The target was a PsbP protein from Pontibacter, or possibly one domain of it. Its binding site spanned a set of strands, a neighbouring helix and the surrounding loops.

Target sequence: MKNFLLTLLILVSIKTVSFGQELAILQDTVSNYQIGVPVGWKYGVPADRSLALMAFRQKQTEEDVPRENFNLNILRRDEKSLDATYKKFLESIGTAEGFTIIEQGDTVINNRKYKYLIESHKNKYSKEDMHNYVLFTNREGTILILTMVTISPNFETYKALFDKIALSLHF

Starting nanobody (VHH) sequence: QWQLVESGGGLVQAGGSLRLSCTASGFPLRFFTVGWYRQTAGNEREWVAFINQFGFTGYADSVKGRFTISRDNAKNTVYLQMNSLKPEDTAVYYCAAMDPDTGETSWGQGTPVTVSS

A model of the two together, with the target as the first chain:
């Protein structure tokens, strides 16, 4: 009876954390996009402007080890097509140890067509199994790549949050 | 063991050229964003250029038109071709690679460049 009650409390806690996350809407008038960042995440633009945005989940409890982050990459399309960019991405990540395509295809978000990729690979340093959800789309001379990162054990927990982040992207 | 090693620094006359190399060992560099930075004594490191896994590049205003960053994935190496060098380009040059999974950045040890007038 005691072990059953403890198990139930853990499940309720996990579910509440997964579904209760609010987003703060960021607007970037230079790169002309807006996106929701989970409240309490640390975010910024790299000094070299190699990415439009990076955002990282922060420690919630003493025992928490954050594994979740996302980034937004904005590329000029006149140098690469969407298909060529997708292929180049696969060629790059496809050499990572343990690389596996879990799912790929096309989808529509906010009336815009995306290519999507869900992949896993081993991180070069930590050797953890990464589980990344990547969205590719284009708009007039630009290609946008949204990469949402976690580890394999956490993906089911964070998939709904990643969907919320993707739905919050407007450009 | 993974590491980044810069090479190709040295002494050159103003108006001359150097090519810096940044070679990774222990991991494939091709899916990282690689940047070059430089530092003079008593100052913070200054960003110079980047190249991402798609081949897109960016440059600091002070080097645009003179410096070119490129990548050779077969050699696991990123280059910085520095043309029309000026005395103000004198610095220690560092390469850095950002892990796309974690955002963590790994730095090389640096290669000194001296441009004499």
């Amino acid at each position: 009876m005691k072990n059953f009650l403890l198990t139930l409390l853990i499940l309720v806690s996990i579910k509440t954390v997964s579904f209760g996350q609010e987003l703060a809407i960021l607007q970037d008038t230079v790169s002309n996009y807006q996106i929701g960042v989970p409240v309490g995440w640390k975010y910024g633009v790299p000094a070299d402007r190699s990415l439009a945005l990076m955002a990282f989940r922060q420690k919630q409890t003493e025992e928490d080890v954050p594994r979740e982050n996302f980034n937004l990459n904005i590329l000029r399309r006149d140098e690469k097509s969407l298909d060529a960019t997708y292929k180049k991405f696969l060629e790059s990540i496809g050499t990572a140890e343990g690389f596996t395509i879990i799912e790929q295809g096309d989808t529509v978000i906010n009336n815009r067509k995306y290519k999507y990729l869900i992949e896993s690979h081993k991180n070069k340093y930590s050797k953890e199994d990464m589980h990344n959800y990547v969205l590719f789309t284009n708009r007039e001379g630009t290609i946008l790549i949204l990469t949402m990162v976690t580890i394999s054990p956490n993906f089911e927990t964070y998939k709904a949050l990643f969907d919320k982040i993707a739905l919050s992207l407007h450009f | 063991q993974w590491q980044l090693v810069e090479s190709g620094g040295g002494l050159v006359q103003a108006g001359g050229s150097l090519r810096l190399s940044c070679t990774a060992s222990g991991f494939p560099l091709r899916f990282f964003t690689v940047g070059w930075y430089r530092q003079t004594a008593g100052n913070e490191r200054e960003w110079v250029a980047f190249i991402n896994q798609f081949g897109f590049t960016g440059y600091a205003d002070s080097v645009k038109g003179r410096f070119t960053i490129s990548r050779d994935n077969a050699k696991n190496t990123v280059y910085l071709q520095m043309n029309s060098l000026k005395p103000e380009d004198t610095a220690v040059y560092y390469c850095a690679a950002m892990d796309p999974d974690t955002g963590e950045t790994s730095w090389g040890q640096g290669t000194p460049v001296t441009v004499s007038s």

All structures, and all judgements of whether a swap strengthened, weakened or preserved binding, came from computation rather than measurement. Residues are numbered sequentially along each chain, without an antibody numbering scheme. Every swap was made in the binder, on the running best, which at first was the starting design.

## Trial 1: F56V

Phe56 in CDR2 lay against the target's Leu75, Glu79 and Lys80. The predicted effect of F56V was roughly neutral, and the swap was not kept. Valine only grazed target Leu75 and Arg77, which suggested that the ring's contacts were dispensable.

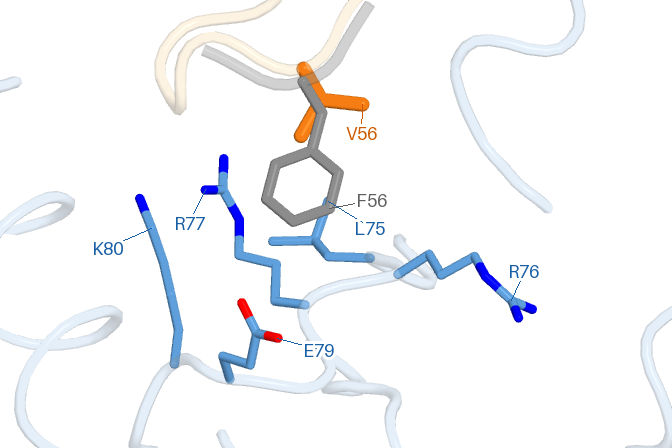
F56V beside target residues Leu75, Arg77, Glu79 and Lys80, with the old side chain in gray, the new one in orange and the target's residues in blue. Only one of the repeated predictions is pictured each time, with dashes for its possible hydrogen bonds; a bond that most other predictions lack is treated as absent in the text.

## Trial 2: F27A and F56L

F27A removed a CDR1 ring that rested on target Lys124, and F56L replaced the ring next to target Leu75, Glu79 and Lys80. Together they were predicted to weaken binding and were dropped. Ala27 still met Lys124, while Leu56 merely brushed target Ile74, Leu75 and Arg77. This trial alone could not apportion the loss.

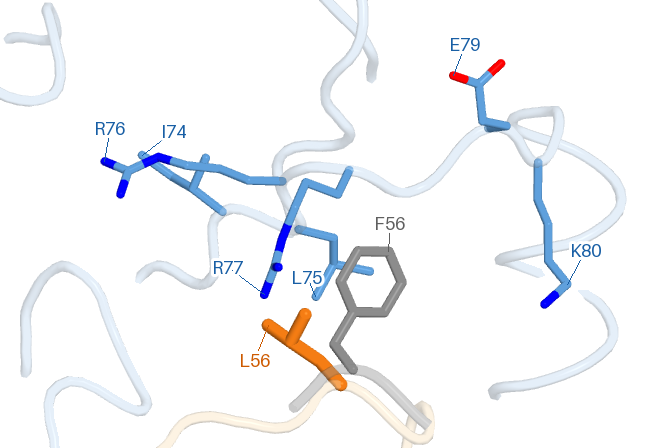
F56L near target residues Ile74, Leu75, Arg77 and Lys80.

## Trial 3: D101G

D101G removed a CDR3 side chain. Asp101 had hydrogen-bonded to the target's His121, Asn123 and Asn132, made a backbone hydrogen bond to Asn69, and packed against His121 and Met130. The predicted effect was strongly negative, and the variant, which had no reliable bound pose, was discarded. Losing the carboxylate probably dismantled this polar network, and glycine may also have loosened the loop.

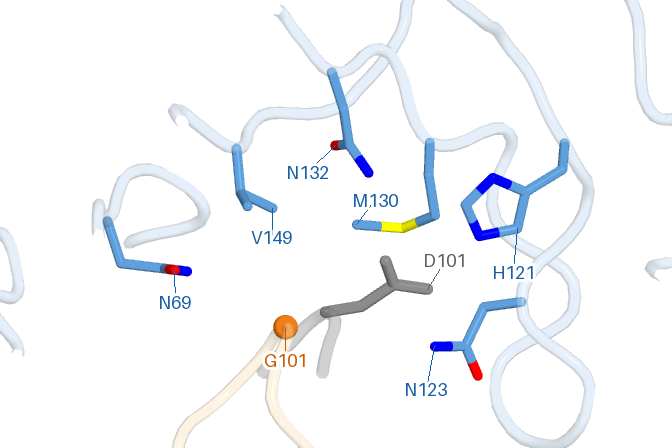
D101G among target residues Asn69, His121, Asn123 and Asn132.

## Trial 4: F56I and D101E

F56I replaced the ring on target Leu75, while D101E lengthened the acid bonded to target His121, Asn123 and Asn132. Binding was predicted to weaken sharply, so the running best stood. The variant could not be placed with confidence. Since position 56 had tolerated valine, glutamate was the likelier cause, perhaps because it overshot its partners, but the swaps were not separated.

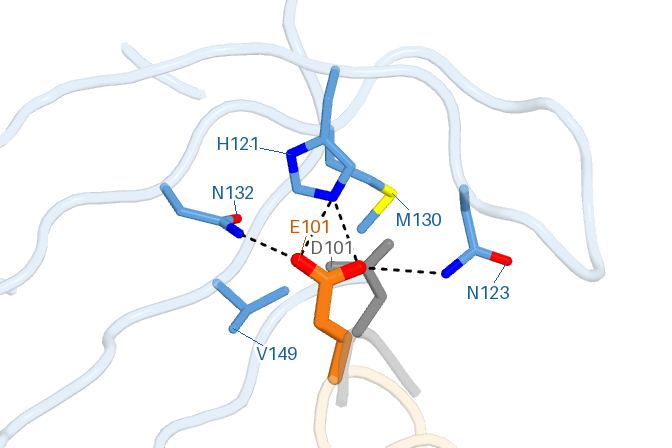
D101E beside target residues His121, Asn123, Met130 and Asn132.

## Trial 5: D99V

Asp99 in CDR3 hydrogen-bonded to target Asn123 and leaned on target Tyr125. D99V had a large negative predicted effect and was rejected. No dependable complex emerged. Valine's side chain cannot accept a hydrogen bond, so the swap probably removed a second polar anchor on this patch.

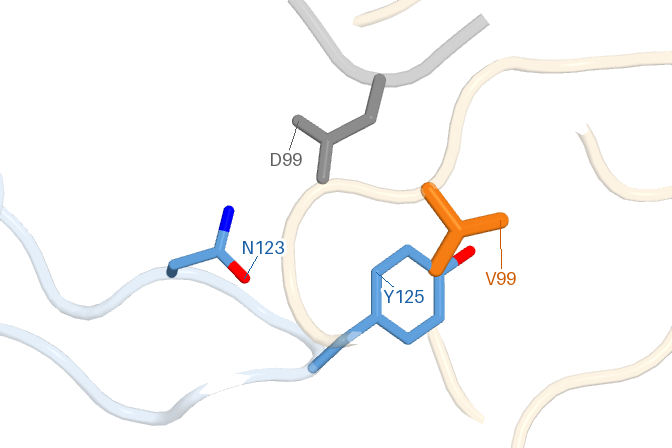
D99V laid onto the earlier design's pose, with target residues Asn123 and Tyr125.

## Trial 6: L29I and P100L

L29I altered a CDR1 residue with no steady target contact, and P100L replaced a CDR3 proline that lightly touched target Asn71 and Val149. The pair was predicted to weaken binding and was not kept. Ile29 likewise lacked steady contact, and Leu100 only skimmed target Asn69, Asn71 and Val149, although binder Phe31 gained contact with target Thr95. These contacts did not explain the loss, which may have involved loop shape.

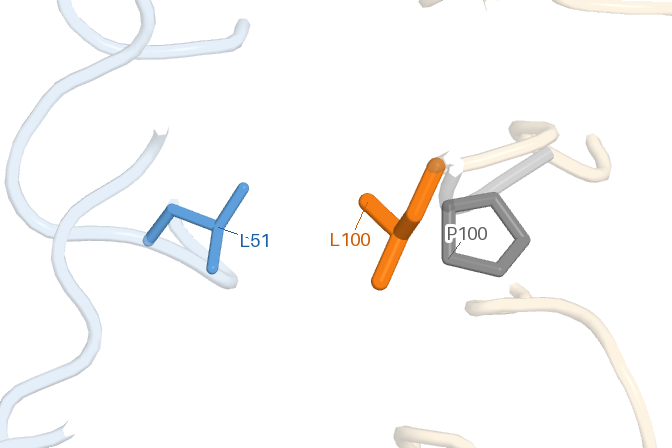
P100L with target residue Leu51.

## Trial 7: P28I and F56Y

P28I replaced a CDR1 proline that had no lasting contact with the target, and F56Y added a hydroxyl to the ring beside target Leu75, Glu79 and Lys80. Predicted binding was essentially unchanged, and the running best stayed. Ile28 reached target Thr95, and Tyr56 lay along target Leu75, Arg76, Arg77 and Lys80, but the new contacts brought no evident net benefit.

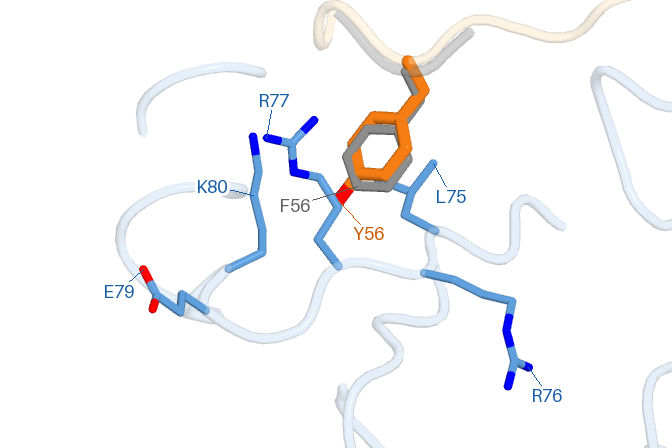
F56Y alongside target residues Leu75, Arg76, Arg77 and Lys80.

## Trial 8: N52T

Asn52 in CDR2 made only glancing contact with target Asn73 and Leu75. N52T was predicted to weaken binding greatly and was discarded. The variant had no trustworthy pose, a result that such light contacts did not explain. Asparagine may have supported a CDR2 conformation that the β-branched threonine could not.

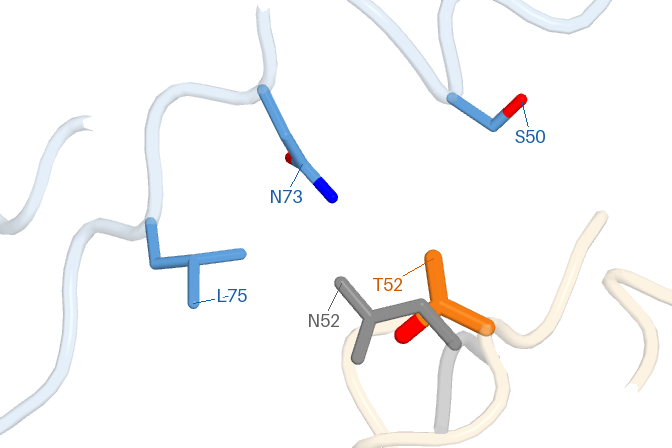
N52T near target residues Ser50, Asn73 and Leu75.

## Trial 9: F56L

F56L, this time alone, replaced the ring touching target Leu75, Glu79 and Lys80. The predicted effect was negative, and Phe56 remained. Leucine retained only the Leu75 contact. Lost packing was an incomplete explanation, because valine had touched less without penalty. This swap could, however, have accounted for the loss in trial 2, leaving the effect of F27A uncertain.

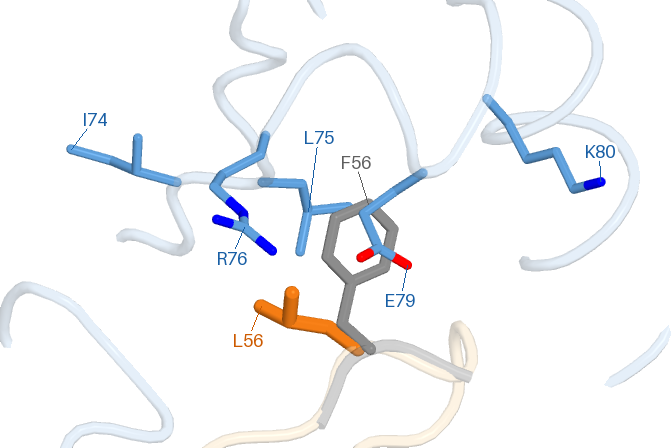
F56L beside target residues Leu75, Glu79 and Lys80.

## Trial 10: F50K and F54Y

F50K and F54Y changed two CDR2 rings. Phe50 had rested on target Ser50, while Phe54 sat among target Leu75, Thr85, Lys88, Phe89 and Ile145, with a backbone hydrogen bond to Lys80. The predicted effect was strongly negative, and neither swap was kept. No bound arrangement was credible. Burying either a charge at position 50 or a hydroxyl in the largely nonpolar pocket could have been responsible.

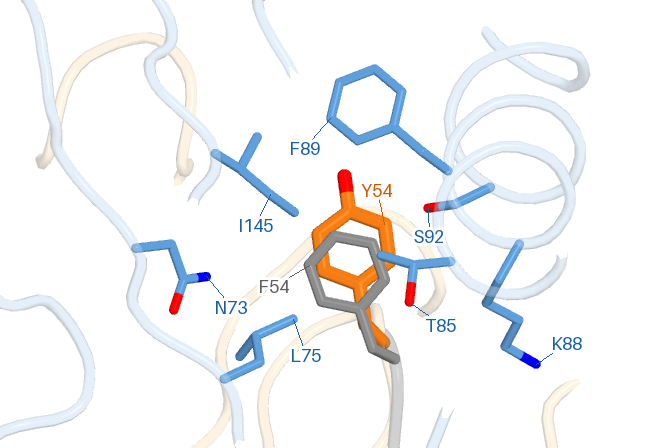
F54Y laid onto the earlier design's pose, among target residues Leu75, Thr85, Lys88, Phe89 and Ile145.

## Trial 11: F50W and F54L

F50W enlarged the ring on target Ser50, and F54L put a smaller side chain into the pocket formed by target Leu75, Thr85, Lys88, Phe89 and Ile145. The pair was predicted to strengthen binding and became the running best. Trp50 packed against target Asp48 and Ser50 and hydrogen-bonded to the Asp48 backbone, while Leu54 contacted Lys88 and Phe89 on the target helix. The gain could have come from the new bond or from an easier fit in the pocket.

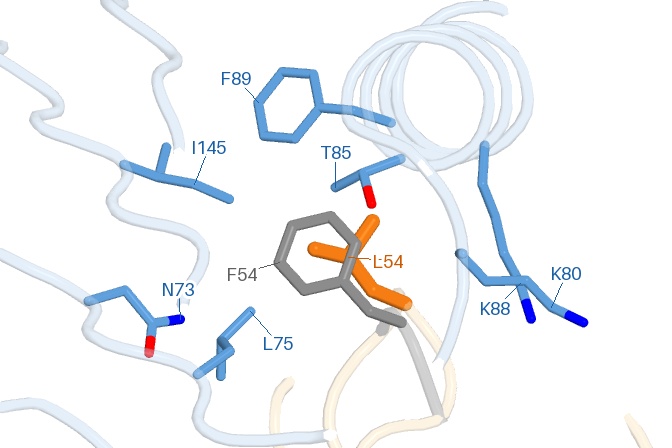
F54L among target residues Leu75, Lys88, Phe89 and Ile145.

## Trial 12: L54F

L54F restored the ring where leucine touched target Lys88 and Phe89, leaving Trp50 in place. Its predicted effect was negative, so Leu54 was retained. Phe54 met target Phe89 and Ile145, and binder Phe56 lost a contact it had with target Arg77. This isolated a preference for leucine, possibly because the bulkier ring shifted how CDR2 sat.

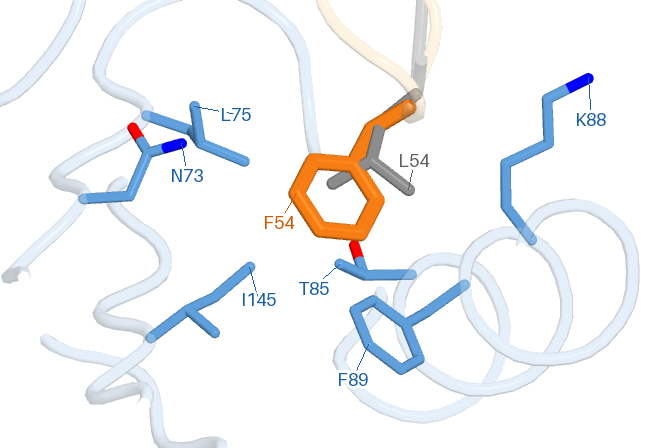
L54F beside target residues Lys88, Phe89 and Ile145.

## Trial 13: L54E and P100Y

L54E put an acid where leucine met target Lys88 and Phe89, and P100Y put a large ring where proline grazed target Asn71 and Val149. The combination was predicted to weaken binding severely and was rejected. With no reliable pose, the cause remained open: a charge in a nonpolar pocket and a crowded or distorted CDR3 were both plausible.

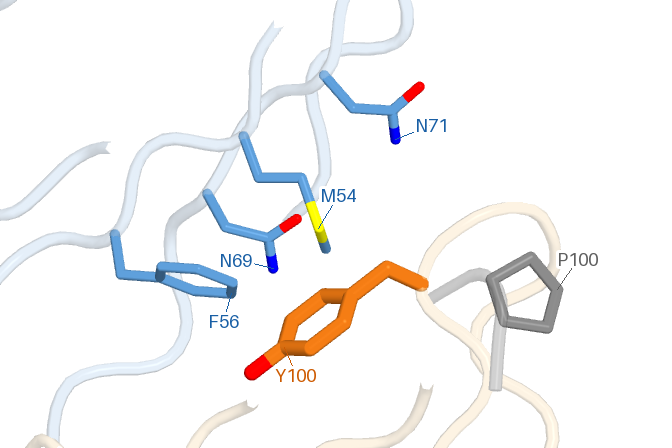
P100Y near the target's Met54, Phe56, Asn69 and Asn71.

## Trial 14: W50F

W50F removed the indole that contacted target Asp48 and Ser50 and bonded to the Asp48 backbone. The predicted effect was about neutral, and the running best kept Trp50. Phe50 preserved both packing contacts without the hydrogen bond. Taken with trial 12, this pointed to Leu54 as the main source of the gain in trial 11.

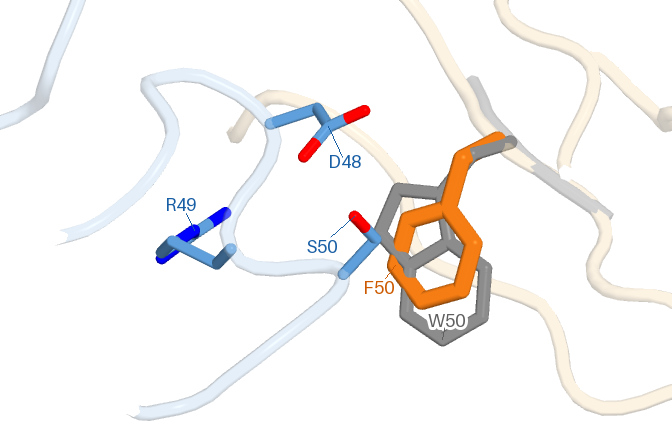
W50F against target residues Asp48, Arg49 and Ser50.

## Trial 15: F31D

Phe31 in CDR1 covered target Ser92, Ile93, Thr95 and Ala96 at the end of the helix. F31D was predicted to weaken binding and was dropped. Asp31 hydrogen-bonded to Ser92 and Thr95 and formed a salt bridge with target Lys124, while binder Phe56 traded target Arg77 for Lys80. The polar bonds apparently did not repay the lost nonpolar packing and the cost of stripping water from a carboxylate.

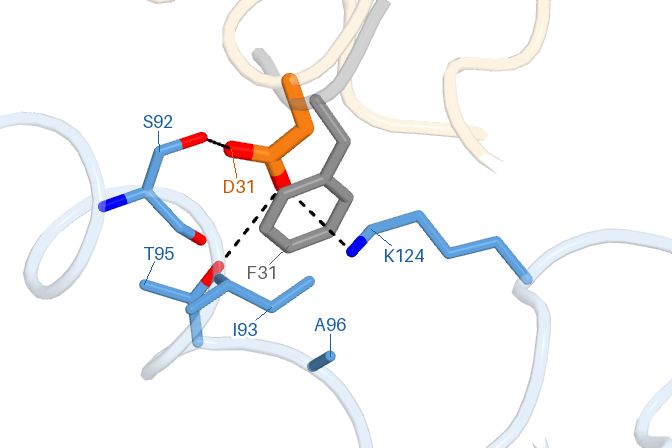
F31D with target residues Ser92, Ile93, Thr95, Ala96 and Lys124.

## Trial 16: D101L

D101L placed a nonpolar side chain of similar shape where aspartate bonded to target His121, Asn123 and Asn132. A large negative effect was predicted, and Asp101 stayed. The variant lacked a convincing pose. Together with the glycine result, this suggested that the site needed hydrogen bonding and that filling the space was insufficient.

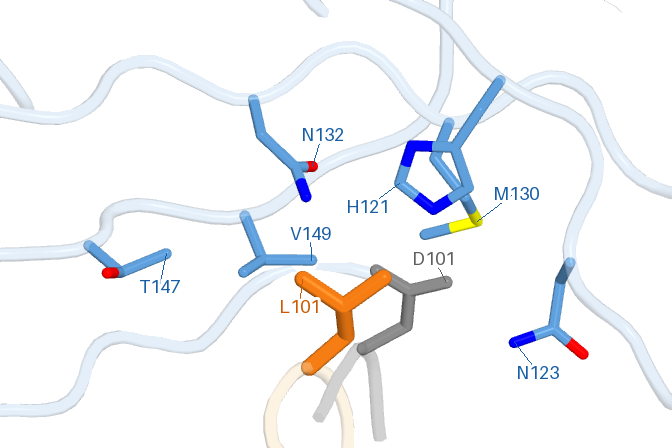
D101L laid onto the earlier design's pose, with target residues His121, Asn123, Met130 and Asn132.

## Trial 17: F31Y

F31Y added a hydroxyl to the ring lying over target Ser92, Ile93, Thr95 and Ala96. The predicted effect was positive, making this the running best. Tyr31 kept the packing with Ser92, Ile93 and Ala96. Elsewhere, binder Arg30 gained a salt bridge to target Glu91 and binder Gln53 a backbone hydrogen bond to Ser92, while binder Met98 lost contact with target Met54. Tyrosine showed no hydrogen bond of its own to the target, so it may have helped by reseating the loops on the helix.

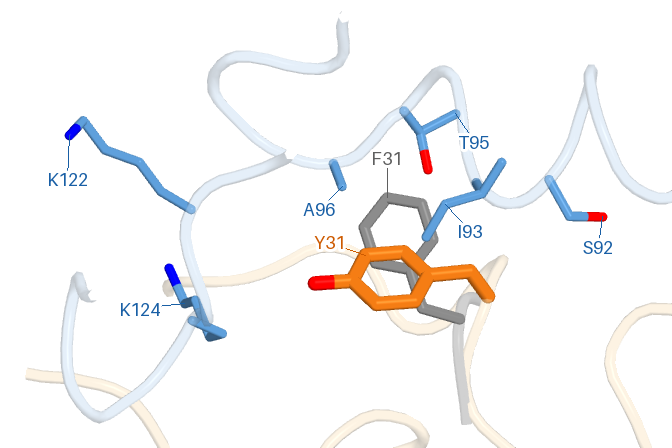
F31Y beside target residues Ser92, Ile93, Thr95 and Ala96.

## Trial 18: W50F and L54F

W50F and L54F restored both original CDR2 rings. Trp50 had engaged target Asp48, Arg49 and Ser50, and Leu54 had engaged target Lys80, Lys88 and Phe89. Binding was predicted to weaken, and the running best stood. Phe50 touched Asp48 and Ser50, and Phe54 regained its broad pocket contacts. However, the bonds from binder Arg30, Tyr37 and Gln53 to target Glu91, Asp48 and Ser92, respectively, disappeared. In line with trial 12, a fuller pocket may have cost contacts elsewhere.

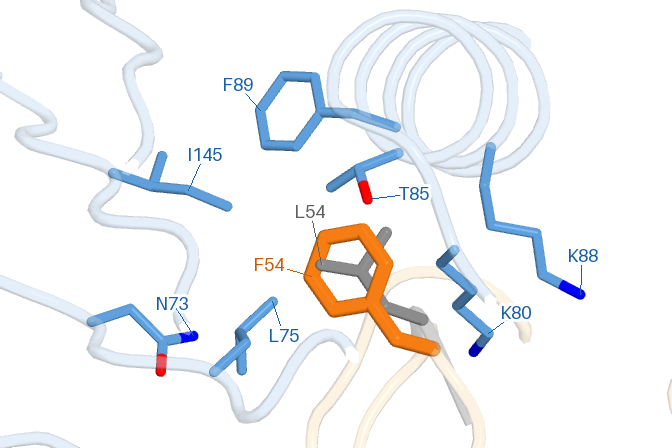
L54F among target residues Leu75, Thr85, Lys88, Phe89 and Ile145.

## The final design and the target's preferences

The best design came from trial 17 and carried F31Y, F50W and F54L. Relative to the start, their combined predicted effect was strongly positive, and the interface was modelled with confidence.

Final sequence: QWQLVESGGGLVQAGGSLRLSCTASGFPLRYFTVGWYRQTAGNEREWVAWINQLGFTGYADSVKGRFTISRDNAKNTVYLQMNSLKPEDTAVYYCAAMDPDTGETSWGQGTPVTVSS

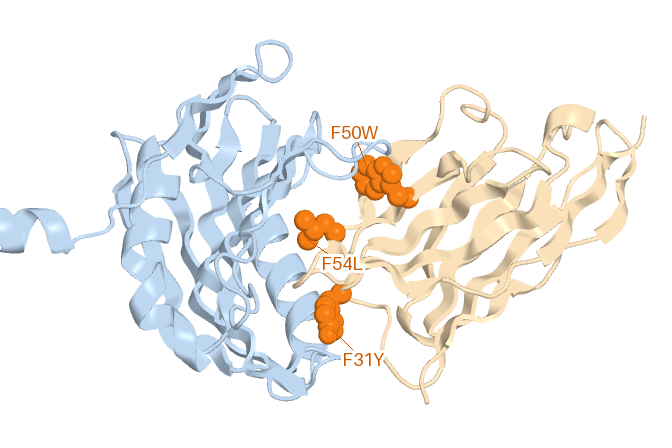
The whole final complex, with the target in pale blue, the binder in pale orange and the side chains changed by F31Y, F50W and F54L as orange spheres.

The predictions favored a polar anchor in CDR3, with Asp101 bonded to target His121, Asn123 and Asn132, and Asp99 to Asn123. They also favored keeping binder Asn52, despite its light contact. Along the target helix, they preferred leucine to phenylalanine at binder position 54 and an aromatic ring at position 31, tyrosine being the best of those tried. Binder Arg30 paired with target Glu91, and framework residues Trp2, Tyr37 and Trp47 met the target loops around Tyr125 and Asp48, although none of these binder positions was varied.

There was more latitude at binder position 50, which accepted tryptophan or phenylalanine, and at 56, which accepted phenylalanine, valine or, alongside P28I, tyrosine. The predictions disfavored replacing either anchoring aspartate, as well as threonine at 52, aspartate at 31 and leucine at 56. Charges at 50 or 54 and replacements for Pro100 appeared only in unfavorable pairs of swaps, so the case for avoiding them was less certain.